# Editing a nanobody against 5-carboxymethyl-2-hydroxymuconate Delta-isomerase

Target, bacterial 5-carboxymethyl-2-hydroxymuconate Delta-isomerase: MPQIAIEYSANLEGAFDPAALASALHATAAEAIGVELESCKTRLVPVERWVIGDGGPRHAMLHVDFRILSGRDQAAKTRLGEGLLARAAEALKGAEGRFDLQVTVEVHDLDRANYHKISLARAG

Starting nanobody, numbered sequentially along the chain: QVQLVESGGGLVQVGGSLRLSCVVSGSLFDNVALGWYRQAPGKRREMVADIYSDGDTFYAGSVKGRFTISRDNAKKTSYLQMNNVKPEDTGVYYCRLVRGQVYWGQGTQVTVSS

Structure prediction before any mutation:
Amino acid sequence: MPQIAIEYSANLEGAFDPAALASALHATAAEAIGVELESCKTRLVPVERWVIGDGGPRHAMLHVDFRILSGRDQAAKTRLGEGLLARAAEALKGAEGRFDLQVTVEVHDLDRANYHKISLARAG
Amino acid sequence: QVQLVESGGGLVQVGGSLRLSCVVSGSLFDNVALGWYRQAPGKRREMVADIYSDGDTFYAGSVKGRFTISRDNAKKTSYLQMNNVKPEDTGVYYCRLVRGQVYWGQGTQVTVSS
Repeated sequence: MPQIAIEYSANLEGAFDPAALASALHATAAEAIGVELESCKTRLVPVERWVIGDGGPRHAMLHVDFRILSGRDQAAKTRLGEGLLARAAEALKGAEGRFDLQVTVEVHDLDRANYHKISLARAG
Repeated sequence: QVQLVESGGGLVQVGGSLRLSCVVSGSLFDNVALGWYRQAPGKRREMVADIYSDGDTFYAGSVKGRFTISRDNAKKTSYLQMNNVKPEDTGVYYCRLVRGQVYWGQGTQVTVSS
């Protein structure tokens, strides 16, 4: 049920490991709000064209859009958001000197009544 | 449309030197970041050096002190001076330009022989 997007300006390619970050975010969510690890679905989205601030080439961004089914209280969502931000900051530690880097996280509720899912699992 | 053409690759003996060039054609050369990346067979492309329009430079730890990136804005050219080359420097070297998107050259092969 978590639907996750990691969007980042393409100048960050090679500066961090996007798949490792996705795995860290999944583990963080399992710990913070009890979601099943196998239900976390992350799309890794290098943004090919971007403008940040004055448009200078040193600007970079990474944004996590983390969508969960509605029903968690604000304290749980705050803990999740802070944990996700900490993992993203850690993943980009090696890039800090090379970029004017902004890292952001949003946690959103999915509308439970309008969320539809089917699993087409392989038998046995 | 922006094009990047690398040149200067080839065979070089261990401990030797080689200079790579990247000529940028197309529109803007002001306020861009220029860089060199490399890729060995079976490995991912890795940063070697970056240079910004203000002259600020960054190097991979593996090349720091041996390689120097520079730019000639009048010629719209980026240079990578490779000194004291090692076998692990072998790979395809790509020129890179950043301004609101990433542009790559086609690559030039560098082979370090013993």

All structures and outcomes here are computed, and none has been tested experimentally.

## Candidate 1: V98I and G100K

Applied to the starting nanobody, V98I with G100K is predicted to strongly disfavor binding. In the binder's CDR3 loop, I98 keeps valine's contacts with target N11 and W50 and reaches target P57. K100 retains the backbone hydrogen bond to target W50 and adds contact with target V51. These added contacts do not explain the loss, and the starting design remains the current lead.

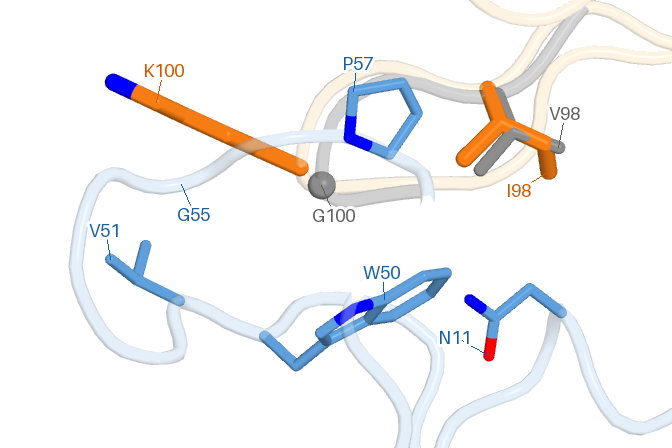
V98I and G100K near target N11, W50, V51 and P57, with old side chains gray, new ones orange and target residues blue. Only one of the repeated predictions is pictured each time, with dashes for its possible hydrogen bonds; only those that persist from model to model count as bonds in the text.

## Candidate 2: Y52D and G100L

Following Y52D and G100L, predicted affinity falls far below that of the current lead. The model cannot place this variant reliably. Binder Y52, in CDR2, normally rests against target P57 and R58 and hydrogen-bonds to the target R98 backbone. Aspartate probably cannot replace that broad ring, though leucine could also disturb binder G100's backbone bond to target W50.

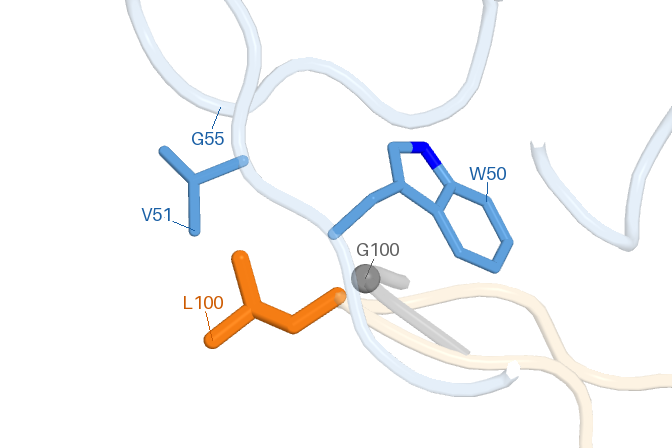
G100L beside target W50, V51 and G55.

## Candidate 3: F58Y and V102L

On this prediction, F58Y with V102L would make binding stronger. In CDR2, Y58 preserves the ring's contacts with target G97 and R98 and, now carrying a hydroxyl, hydrogen-bonds to target R58 and the target G97 backbone. In CDR3, the longer L102 adds target N11 to valine's contacts with target A10 and W50.

Binder R96 and V98 let go of target N11, while V98 gains target P57. Either edit could supply the benefit, and both enter the current lead.

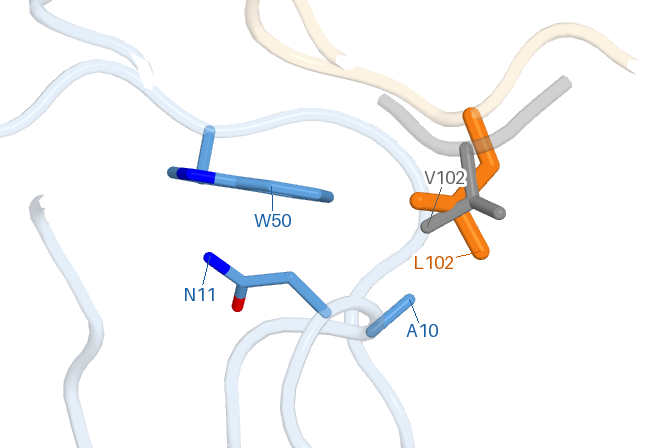
V102L beside target A10, N11 and W50.

## Candidate 4: N31P and D50K

The N31P and D50K variant gives a large predicted affinity loss. Its placement is uncertain. In the current lead, binder D50 in CDR2 forms a salt bridge with target R98, so lysine plausibly turns attraction into repulsion. Binder N31 only grazes target G55, G56 and P57, but proline could reshape its CDR1 loop.

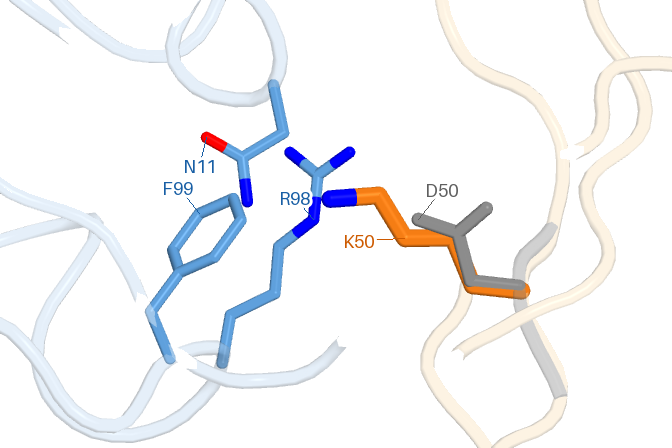
D50K laid onto the earlier design's pose, near target N11, R98 and F99.

## Candidate 5: V98L and L102I

Introducing V98L and L102I into the current lead sharply lowers its predicted affinity. L98 adds target N11 to valine's contacts with target W50 and P57, but I102 loses target N11 and W50, keeping only target A10. Binder M47 and Y52 also lose their interactions with target R98. Extra bulk at 98, or branching nearer the backbone at 102, may shift how the binder sits.

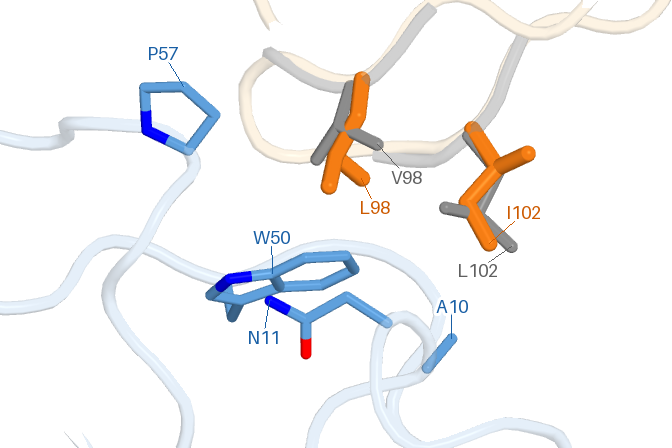
V98L and L102I among target A10, N11, W50 and P57.

## Candidate 6: V98L and G100R

For V98L with G100R, the predicted call is greatly reduced binding. No dependable arrangement emerges to show what becomes of V98's contacts with target W50 and P57, or G100's backbone bond. Enlarging both residues may crowd CDR3 against the target.

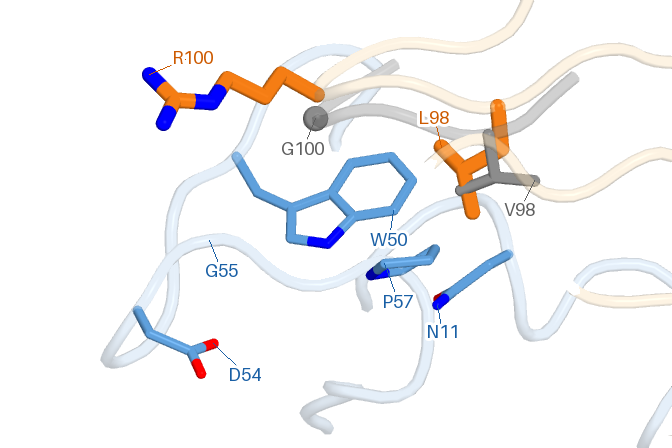
V98L and G100R near target W50, D54, G55 and P57.

## Candidate 7: D50E and V98S

Applied to the current lead, D50E with V98S is predicted to favor binding. E50 keeps the salt bridge to target R98. S98 only skims target N11, W50 and P57, giving up valine's packing, and binder A33 eases away from target P57.

Glutamate's longer reach may improve the bridge, or serine may relieve crowding, but the contacts do not settle it. Both edits are carried forward.

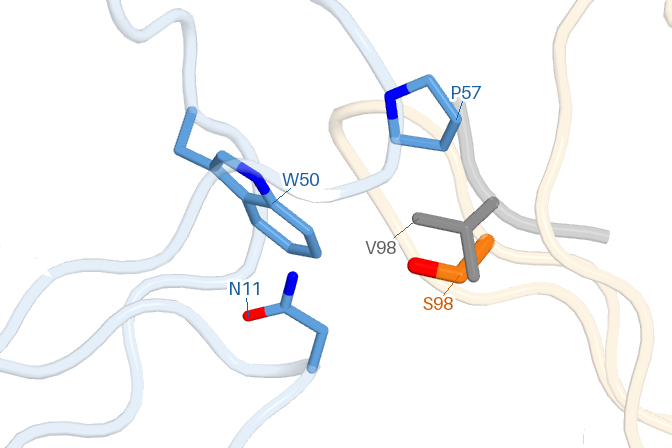
V98S near target N11, W50 and P57.

## Candidate 8: S98F and Q101S

With the current lead as reference, computed affinity decreases steeply after S98F and Q101S. The binder's position is unresolved. Phenylalanine may be too large for the space serine occupies, while S101 may be too short to reproduce glutamine's hydrogen bond and packing with target R49.

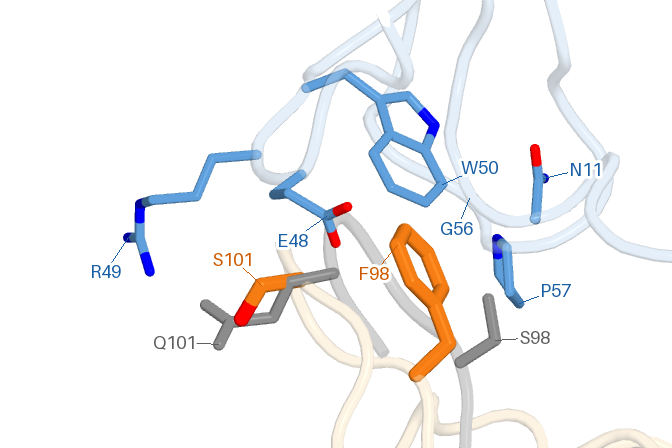
S98F and Q101S near target N11, R49, W50 and P57.

## Candidate 9: N31L and D56E

As modelled, N31L with D56E would make binding much weaker. Binder N31 lies against target P57 in the current lead, whereas L31 hardly reaches it. In CDR2, E56 keeps aspartate's salt bridge to target R58 but loses the accompanying packing. The charge is conserved, so a looser fit at either position may be responsible.

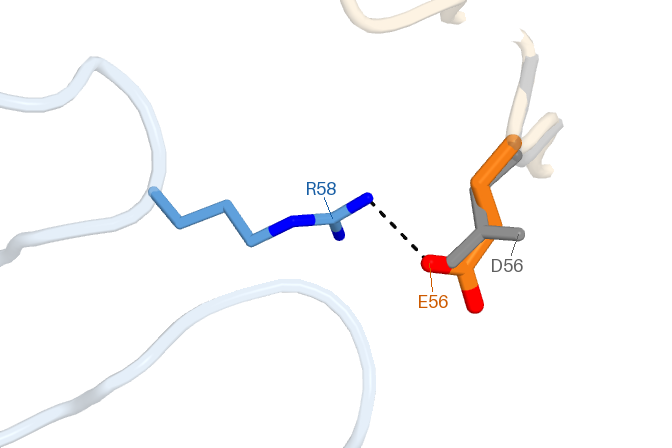
D56E beside target R58.

## Candidate 10: Y52E and S98M

The Y52E and S98M variant shows a large predicted loss of affinity. Its contacts cannot be assigned with confidence. The edits remove the ring lying against target P57 and R58 and put a long side chain where serine makes only light contact. Both resemble earlier unfavorable edits, but their effects cannot be separated.

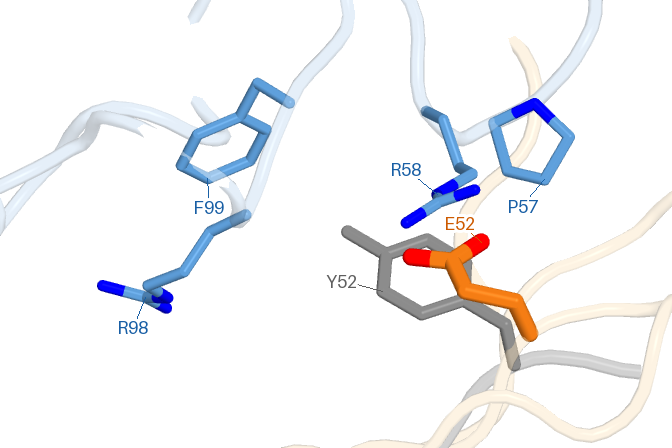
Y52E near target P57, R58, R98 and F99.

## Candidate 11: E50D and L102V

Introducing E50D and L102V, both returns to starting residues, lowers predicted affinity. D50 still bridges to target R98, V102 still meets target A10, N11 and W50, and binder R96 regains its bond to the target N11 backbone. The contacts leave the decline unexplained, but it suggests that E50, L102 or both contribute to the current lead, which keeps them.

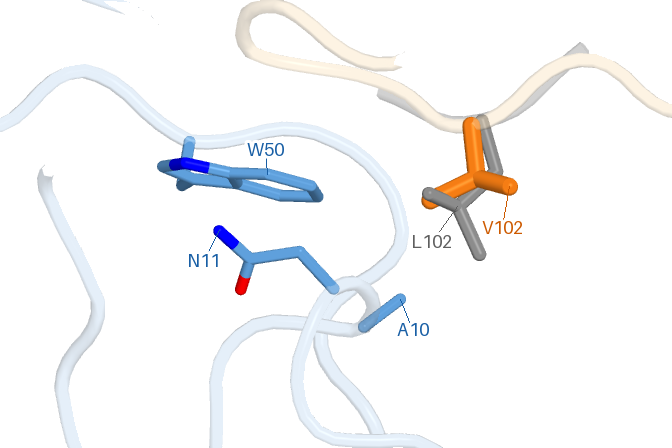
L102V beside target A10, N11 and W50.

## Candidate 12: N31D and A33L

For the CDR1 edits N31D and A33L, the predicted call is enhanced binding. D31 rests against target P57 as asparagine does, and L33, like alanine, only brushes it. Elsewhere, binder M47 loses contact with target R98, and binder Y58 loses its hydrogen bond to target R58.

A close approach between the positive charges of binder R96 and target R98 also disappears, and that relief may outweigh the losses. Both edits join the current lead.

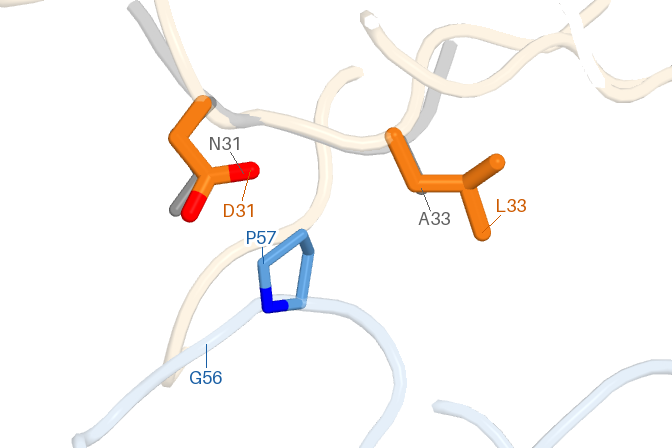
N31D and A33L near target G56 and P57.

## Candidate 13: D54N and Y58L

Applied to the current lead, D54N with Y58L is expected to strongly disfavor binding. In CDR2, neutral N54 loses the salt bridge to target R58 and scarcely contacts it. L58 still meets target R98 but gives up tyrosine's packing and hydrogen bond with target G97. Either loss could matter.

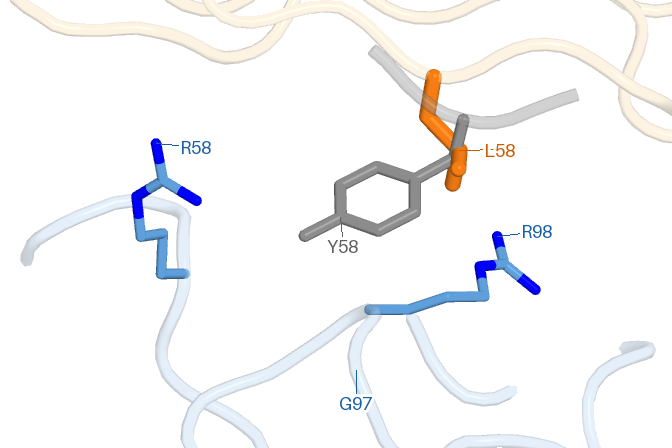
Y58L near target R58, G97 and R98.

## Candidate 14: E50F and G100F

Following E50F and G100F, predicted affinity drops far below that of the current lead. F50 trades the salt bridge for packing against target R98 and F99. F100 keeps the backbone bond to target W50 and adds contact with target V51 and G55. Binder R44 gains a salt bridge to target D17, while binder M47 and R99 meet target R98 and P57, respectively.

A plausible reading is that these gains cannot compensate for depriving target R98 of its acidic partner.

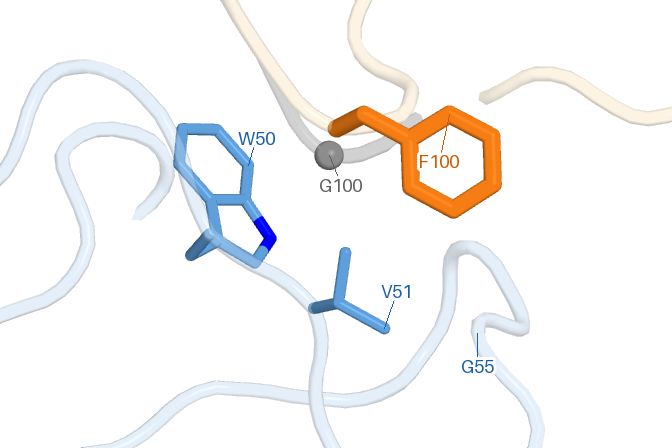
G100F beside target W50, V51 and G55.

## Candidate 15: D54S and L102Y

On this prediction, D54S with L102Y would make binding far weaker. S54 replaces the salt bridge to target R58 with a hydrogen bond. Y102 keeps leucine's contacts and bonds to the target A10 backbone.

Binder L33 takes over from D31 against target P57, binder R99 gains contacts with target D54 and G55, and binder Y58 loses its packing against target G97. The missing charge may be costly, or the larger ring may displace the binder.

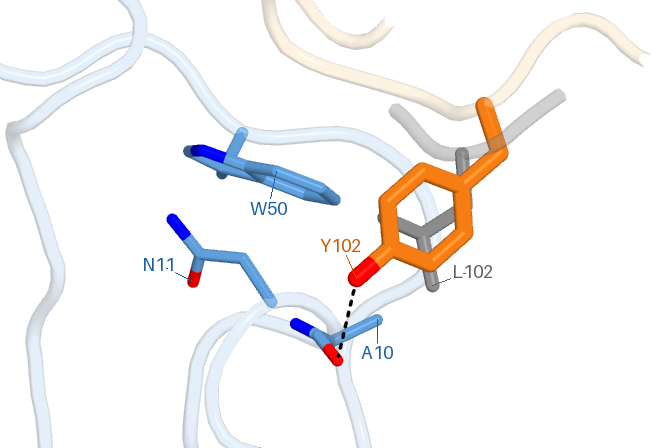
L102Y beside target A10, N11 and W50.

## Candidate 16: Y58L and L102I

The Y58L and L102I variant gives a large computed affinity loss. L58 again keeps target R98 but loses its hold on target G97. I102 meets target A10 and W50 but no longer target N11. Each edit has also fared poorly with a different partner, which casts suspicion on both without isolating either.

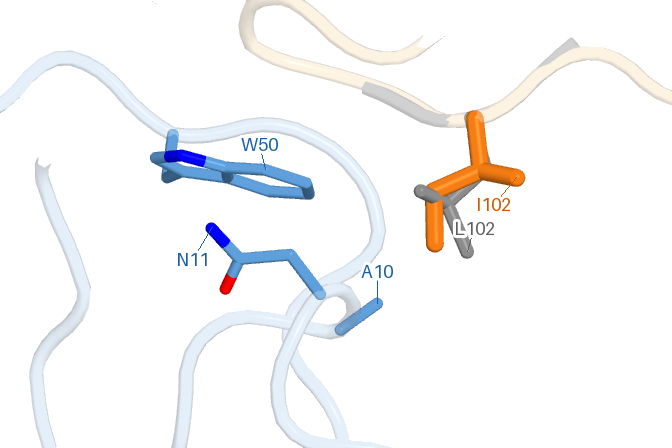
L102I beside target A10, N11 and W50.

## Candidate 17: D31W and R99F

Introducing D31W and R99F greatly lowers the binder's predicted affinity. The modelled complex is too uncertain to interpret. In the current lead, D31 contacts target P57, and R99 in CDR3 hydrogen-bonds to the target G55 backbone. Phenylalanine's side chain cannot donate such a bond, and tryptophan may be too bulky beside this target loop.

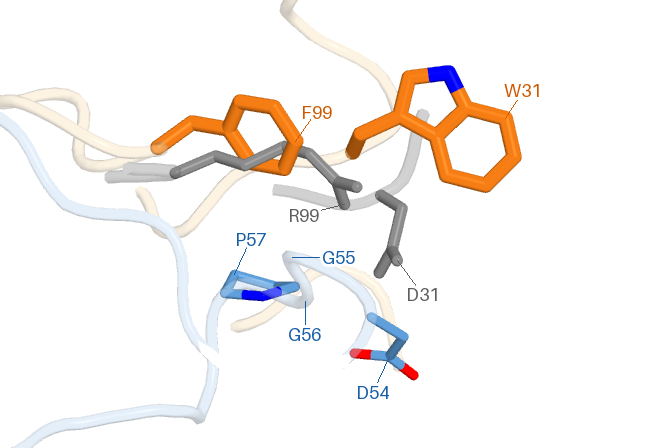
D31W and R99F near target D54, G55, G56 and P57.

## Candidate 18: G100Q and Q101R

For G100Q with Q101R, the predicted call is essentially unchanged binding. Q100 keeps the backbone bond to target W50, lies against target W50, V51 and G55, and bonds to the target G55 backbone. R101 still touches target R49 but exchanges a hydrogen bond for a meeting of like charges. A gain and a penalty may cancel. The current lead stays as it is.

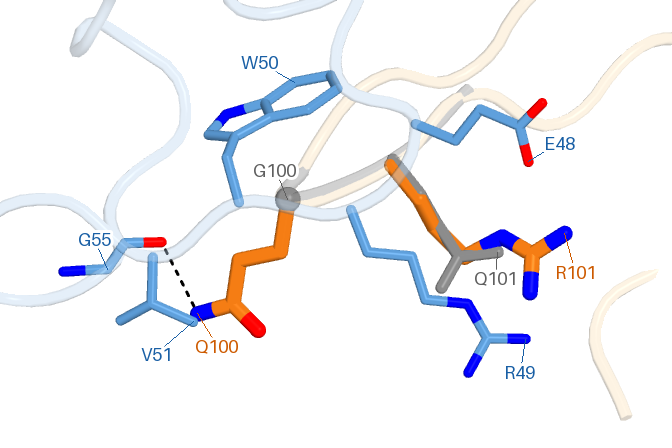
G100Q and Q101R near target R49, W50, V51 and G55.

## The design with N31D, A33L, D50E, F58Y, V98S and V102L

The best design overall is candidate 12: QVQLVESGGGLVQVGGSLRLSCVVSGSLFDDVLLGWYRQAPGKRREMVAEIYSDGDTYYAGSVKGRFTISRDNAKKTSYLQMNNVKPEDTGVYYCRLSRGQLYWGQGTQVTVSS

It is predicted to bind far better than the starting nanobody, and its interface is modelled with confidence.

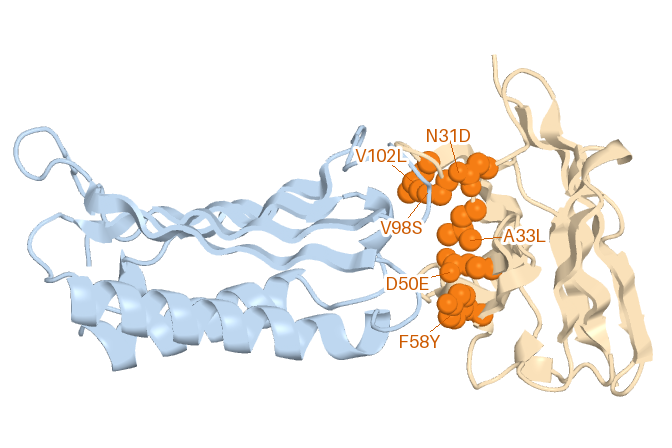
The whole final complex, with the target pale blue, the binder pale orange and side chains that differ from the start as orange spheres.

## What this target wants from a binder

Because the edits come in pairs, preferences at single positions are inferences. The predictions favor an acidic, aromatic CDR2 facing the target's loop arginines. Binder E50 pairs with target R98, and binder D54 and D56 pair with target R58. Binder Y52 covers target P57 and R58, binder Y58 covers target G97 and R98, and both tyrosines hydrogen-bond to the target backbone.

In CDR3, the predictions favor a small residue at 98 and leucine at 102, the latter against target A10, N11 and W50. Between them, binder R99, G100 and Q101 hydrogen-bond to target G55, W50 and R49, respectively. Position 100 bonds through its backbone and tolerates glutamine, at least alongside Q101R. In CDR1, D31 with L33 is favored beside target P57.

The predictions argue against removing the acids at binder positions 50 and 54, replacing the rings at 52 and 58, enlarging 98, or putting proline or a large hydrophobic residue at 31. They favor preserving charge pairs and close fit over simply adding contacts.